Mutating a minibinder against an immunity protein 35 domain

The target was an immunity protein 35 domain-containing protein from Alphaproteobacteria, possibly a single domain of the full protein.

Target sequence: MTEDEARAAADSLLETMDKKGHRMAFVEAKASTRYPGEWNVIYDLFSPQGTLIDGPIVVIVDENSAEARLMEGP

Starting minibinder, 87 residues: QRFIIREPIKIGSRDFTINLAQDGDEVWVSATEQTKNGPIVYRFKVKIDKDGISFTVTAYINAPDESAEEIAKELIKEIEKIIDKLR

The two are predicted to dock like this:
Amino acid sequence: MTEDEARAAADSLLETMDKKGHRMAFVEAKASTRYPGEWNVIYDLFSPQGTLIDGPIVVIVDENSAEARLMEGP
Amino acid sequence: QRFIIREPIKIGSRDFTINLAQDGDEVWVSATEQTKNGPIVYRFKVKIDKDGISFTVTAYINAPDESAEEIAKELIKEIEKIIDKLR
Repeated sequence: MTEDEARAAADSLLETMDKKGHRMAFVEAKASTRYPGEWNVIYDLFSPQGTLIDGPIVVIVDENSAEARLMEGP
Repeated sequence: QRFIIREPIKIGSRDFTINLAQDGDEVWVSATEQTKNGPIVYRFKVKIDKDGISFTVTAYINAPDESAEEIAKELIKEIEKIIDKLR
């Protein structure tokens, strides 16, 4: 899986969410060194006015299935 | 070790919210100070290894040029304490 493919999978998950005019801005995609076969895709959340209101937001992507999920708290 | 946390900290009279995402030895951090003129945000990428914890400042958002580096250094000290508690 490439960085672009990992981002595309993460973008697809985020597209299923109603963002109410907010914008997810891509920061980077990187293969996890701790969890082989998984990727971390990092985003920021901006208001419609362009104010940063949340981040980092991390989407975890499985390299083999392209399934994506949000990183959550403990 | 894979999680996101949010933690308040103080540097002098200034209040920051730390947003931290960790994946093993890699950590992404934003420190945000809310002001009347909007948020001031400092960003860090952090690596944890056997030799210690290393920080890279990856962004200053709305931070005043003359104080940003000094505040970032103080933020790094506080973020290191947070990471050490989590280990």

The site spanned target strands carrying the charged E28, K30, E38 and D44 and the nonpolar I42 and I60, along with loops around Y35, P56 and M71. The binder faced it with four strands. All structures and outcomes here were computational predictions, and none was tested experimentally. Each mutant was made from, and compared with, the best design so far, called the reference.

The first mutant combined I4V and R6K in binder strand 1. I4 had packed on target M71 and shared a backbone hydrogen bond with E72, while R6 had formed a salt bridge with target D54. The mutant was predicted to bind more tightly and became the reference. V4 kept the backbone bond and packed on both M71 and E72, whereas K6 only grazed D54. A smaller branched side chain may have let the backbones settle together, but neither mutation was tested alone.

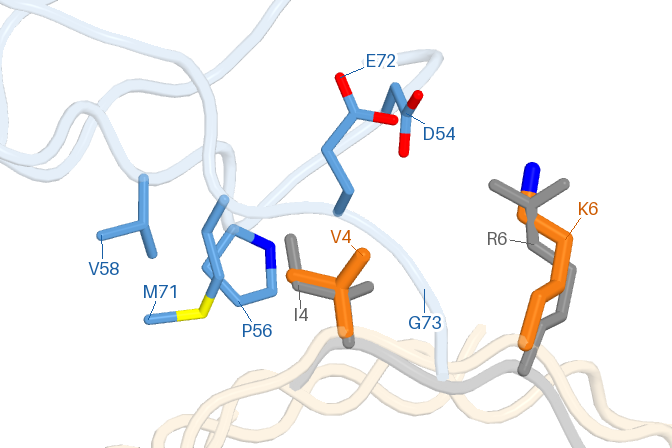
I4V and R6K near target D54, M71 and E72, with old side chains in gray, new ones in orange and target residues in blue. Only one of the repeated predictions is pictured each time, with dashes for its possible hydrogen bonds; the discussion ignores those that don't recur across predictions.

D23I, in strand 2, was paired with R43A, in strand 4. Binder D23 had hydrogen bonded to target S32 and N40 and packed on Y35, and R43 had made a salt bridge with target D44. This mutant came out far behind in the prediction, and the model could not place it reliably. Neither new side chain could supply those polar bonds, so either loss might have been responsible.

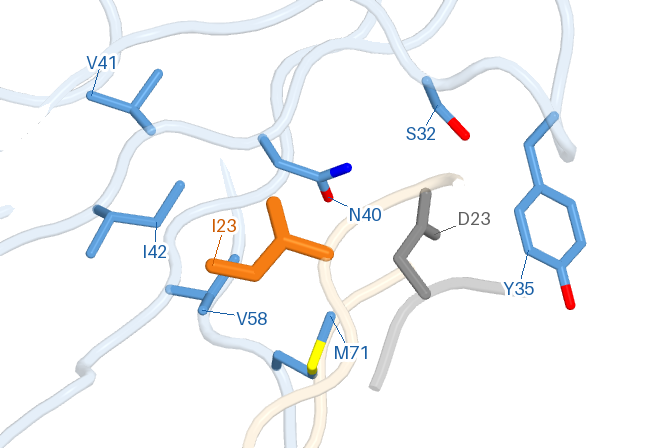
D23I overlaid on the earlier design's pose, near target S32, Y35 and N40.

D23E lengthened the same acidic side chain, and K45Q in strand 4 replaced a lysine that had paired with target E28 while lying near the like charge of target K30. The result was a much poorer predicted binder, with no dependable binding mode. Losing the salt bridge or crowding the site around target N40 were both plausible causes.

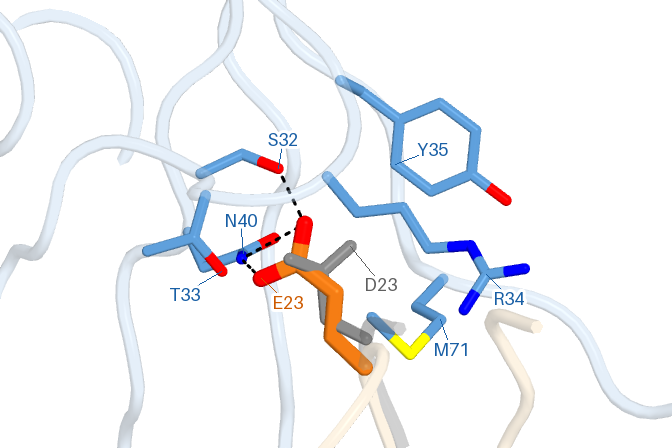
D23E near target S32, Y35 and N40.

S30N changed a strand 3 serine that had only brushed target G55 and P56. It outperformed the reference in silico and was carried forward. N30 packed on both residues and hydrogen bonded to target D44 and the G55 backbone. The longer amide apparently reached polar partners that serine could not.

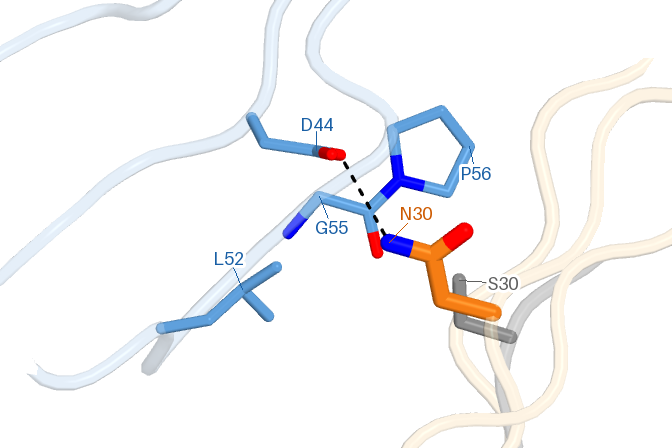
S30N near target D44, G55 and P56.

W28R and K45R came next. W28, in binder strand 3, had hydrogen bonded to target E28 and packed on N40, I42 and P56, while K45 had formed a salt bridge with the same E28. The mutant was predicted to bind more weakly. Both arginines paired with target E28, but R28 no longer packed on N40 and R45 lay near the positive target K30. Binder E26 also lost its packing on K30, and N30 its bond to target D44. An added ion pair seemed a poor trade for the broad indole ring, though either mutation could have contributed.

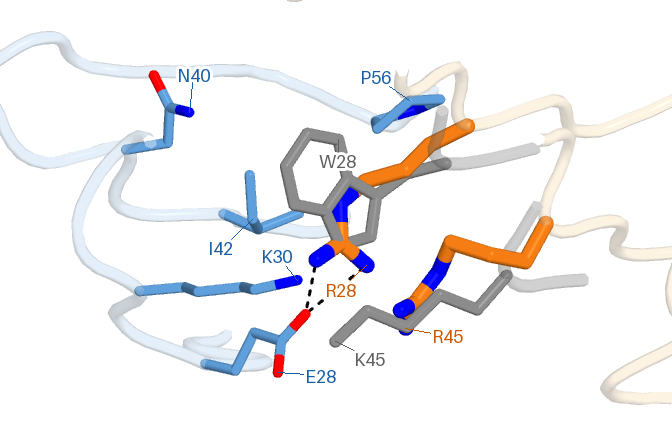
W28R and K45R near target E28, K30, N40, I42 and P56.

E26A and N30V both fell in strand 3. Binder E26 had packed on target K30 and formed a salt bridge with it, and N30 had bonded to target D44 and G55. The pair underperformed badly in silico, and its position on the target was uncertain. Removing polar partners from both places probably explained this, in unknown proportions.

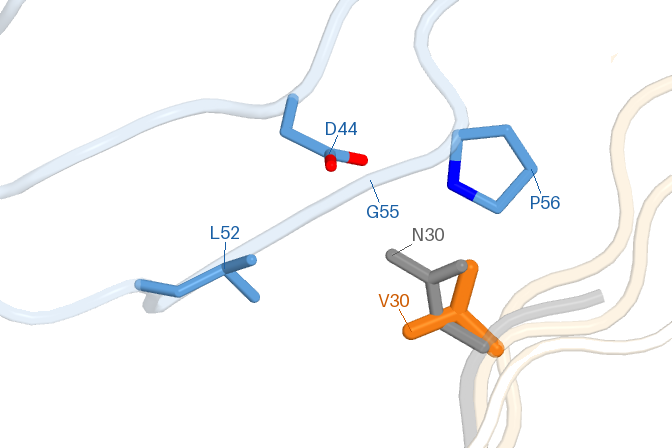
N30V overlaid on the earlier design's pose, near target D44, G55 and P56.

V29L enlarged a strand 3 residue that had scarcely met target P56, and R43I replaced the arginine paired with target D44. This was a far poorer predicted binder, without a trustworthy pose. The lost salt bridge was again a suspect, although the bulkier leucine could not be excluded.

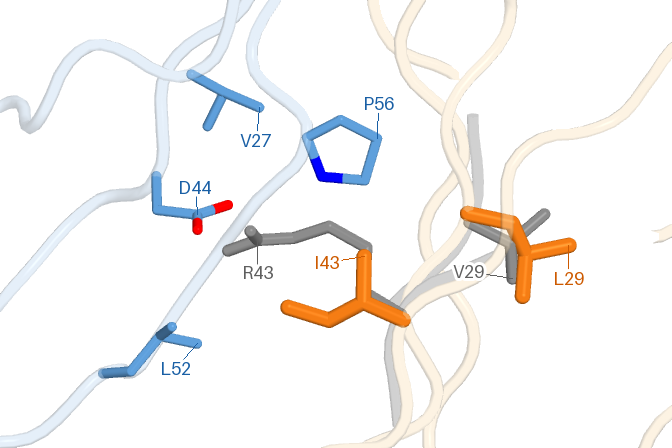
R43I and V29L overlaid on the earlier design's pose, near target V27, D44 and P56.

R2Q was made alone in strand 1. Binder R2 had lain against target Y35, I60 and M71 and formed a salt bridge with E38, close to the like-charged R69. The mutant was predicted to bind much more weakly, and no reliable arrangement emerged. Arginine's long nonpolar stem and charged tip were presumably worth more than any repulsion from target R69.

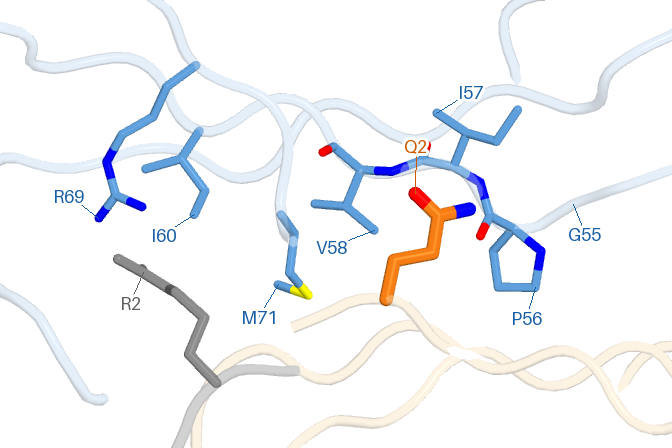
R2Q overlaid on the earlier design's pose, near target I60, R69 and M71.

K6N shortened the binder lysine that had grazed target D54. It came out behind in the prediction. N6 made no lasting contact, and binder K45 sat near target K30. Even a loosely placed positive charge may have helped beside the acidic D54.

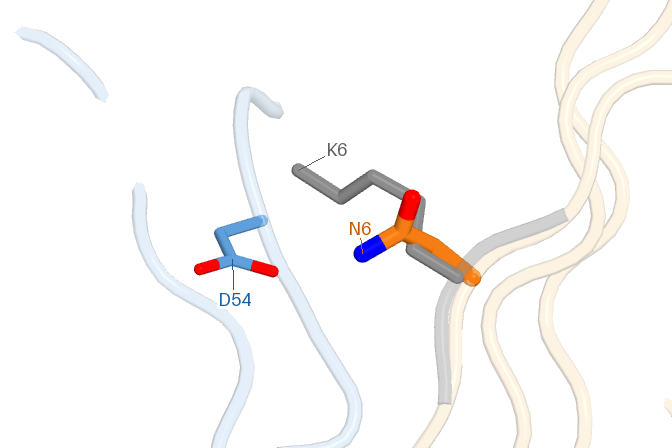
K6N near target D54.

V4F put an aromatic ring where binder V4 had packed on target M71 and E72 and bonded to the E72 backbone. Predicted binding was far weaker. F4 only skimmed target P56 and the M71 to P74 stretch, the backbone bond was gone, and binder A21 lost its packing on P56. The ring was probably too large to let the chains lie together.

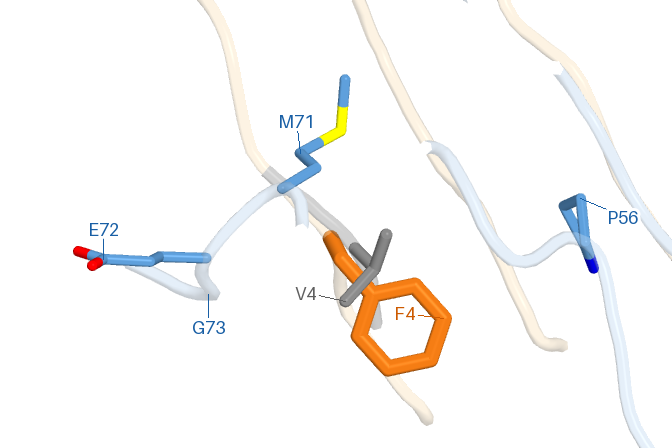
V4F near target P56, M71, E72 and G73.

R2G with E26Q altered the binder's salt bridge partners for target E38 and K30, respectively. The mutant underperformed in silico. G2 made only glancing contact with target Y35, M71 and E72. Q26 still packed on target K30 and bonded to the A31 backbone, and binder D25 gained a hydrogen bond to target T33. These new bonds apparently did not repay the lost charge pairs and arginine packing.

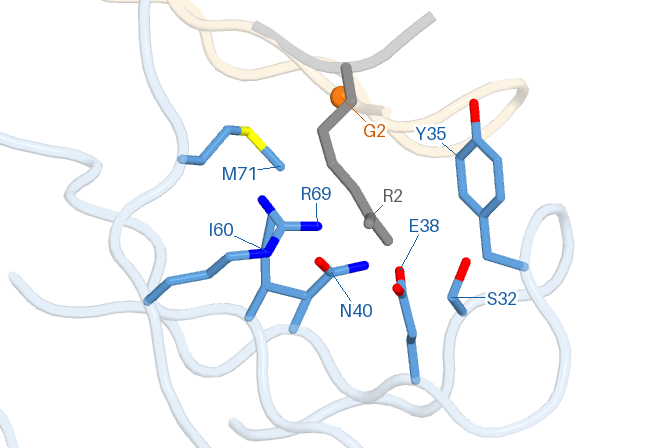
R2G near target Y35, E38, I60 and M71.

F3Y added a hydroxyl to the strand 1 ring resting on target P74, and D23E again lengthened the binder's partner for target S32 and N40. This mutant fell far behind in the prediction. E23 kept both hydrogen bonds and packed on target R34 and Y35, but Y3 found no stable contact. Binder V4 lost its backbone bond to target E72, and I5 its packing on P74. Strand 1 seemed to have loosened, either through the tyrosine or through a shift imposed by the longer glutamate.

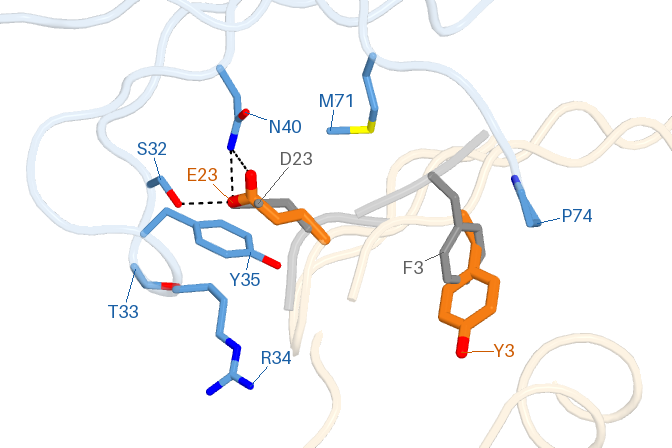
D23E and F3Y near target S32, Y35, N40 and P74.

P39I replaced a strand 4 proline that had packed on target T51. The mutant came out about level in the prediction and was not kept. I39 packed on T51 too, suggesting that either nonpolar side chain could serve there.

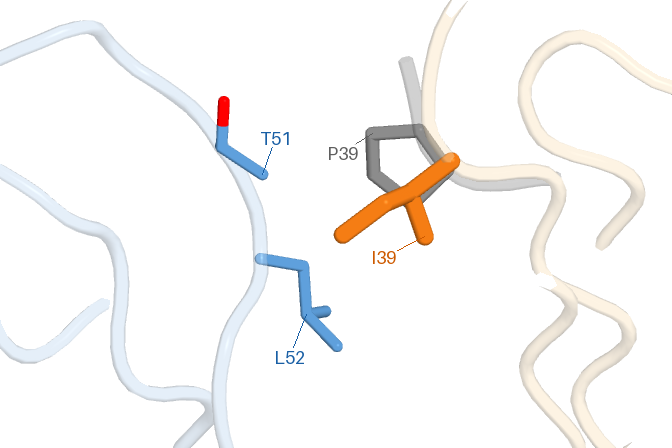
P39I near target T51 and L52.

R43L, on its own, exchanged the binder arginine paired with target D44 for a leucine. It was a much poorer predicted binder and could not be positioned with confidence. With the alanine and isoleucine mutants, this suggested that nonpolar side chains could not replace a positive charge opposite D44.

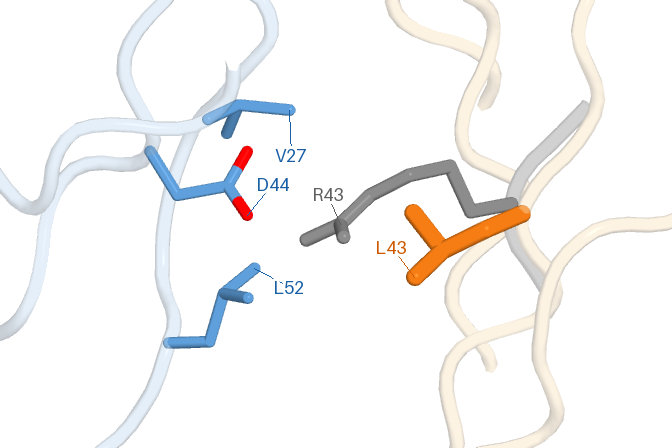
R43L overlaid on the earlier design's pose, near target V27, D44 and L52.

Q22I changed a strand 2 glutamine that had made only marginal contact with target M71. The mutant was predicted to bind more tightly and became the reference. I22 was just as marginal, so the contacts did not explain the gain. Isoleucine's preference for strands might have steadied the binder.

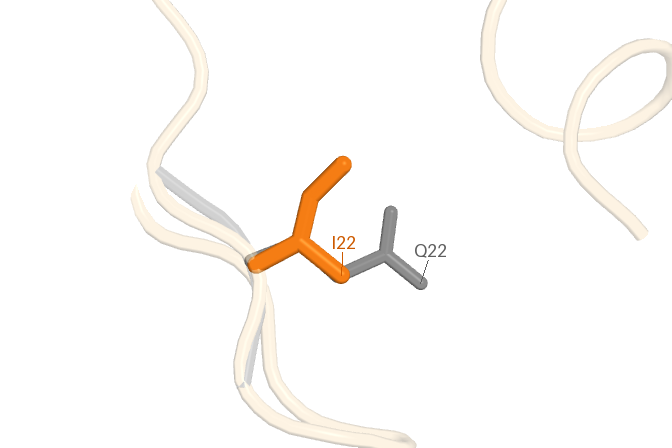
Q22I, with no target residue close enough to be drawn.

R2Q was then combined with N30M. In this reference, binder R2 had hydrogen bonded to target S32 besides its packing and its E38 salt bridge, and N30 had bonded to target D44 and G55. The mutant came out behind in the prediction. Q2 packed on target Y35 and I60 and hydrogen bonded to E38 and R69, while M30 packed on target L52, D54 and G55. Binder N19 gained bonds to target D54 and G55, and binder V41 packed on L52. These contacts apparently did not offset the lost salt bridge and asparagine bonds. Why the setback was smaller than with R2Q alone was unclear, since both position 22 and position 30 differed.

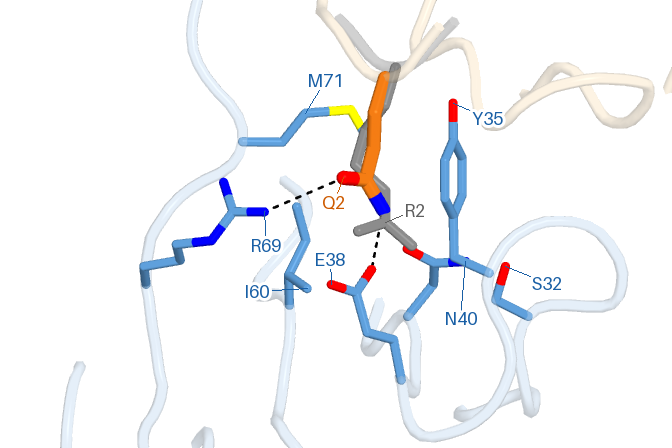
R2Q near target Y35, E38, I60 and R69.

The best design carried I4V, R6K, Q22I and S30N. It was a far better predicted binder than the start, with a confidently modelled interface in which binder K6 formed a salt bridge with target D54.

Final sequence: QRFVIKEPIKIGSRDFTINLAIDGDEVWVNATEQTKNGPIVYRFKVKIDKDGISFTVTAYINAPDESAEEIAKELIKEIEKIIDKLR

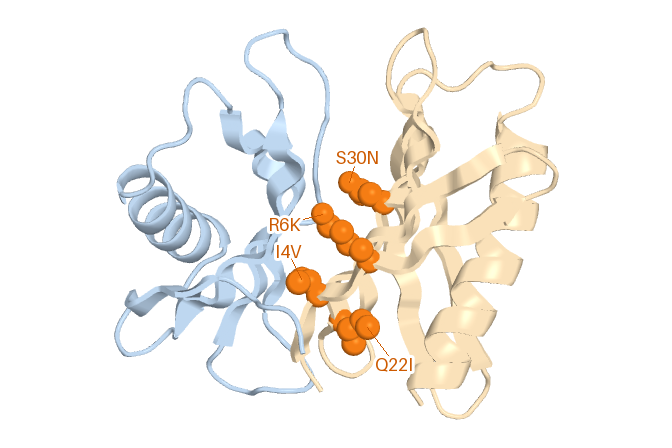
The final complex, with the target in pale blue, the binder in pale orange and side chains that differ from the start as orange spheres.

Overall, the predictions favored a binder that answered the target's charges and fitted closely against its loops. Single mutations gave the clearest support for arginine at binder position 2 against target Y35 and E38, arginine at 43 opposite target D44, and asparagine at 30 bonding to target D44 and G55. They also favored a compact valine at 4 beside target M71 and E72, lysine at 6 near target D54, and isoleucine at 22, while position 39 accepted proline or isoleucine.

Evidence from paired mutations was less certain, but favored keeping binder F3 on target P74, D23 at target S32 and N40, W28 over target I42 and P56, E26 opposite target K30, and K45 opposite target E28. The changes to avoid, by these predictions, were a bulky ring at binder position 4, removal of a charge facing an opposite one, and nonpolar replacements for well-placed hydrogen bonding groups.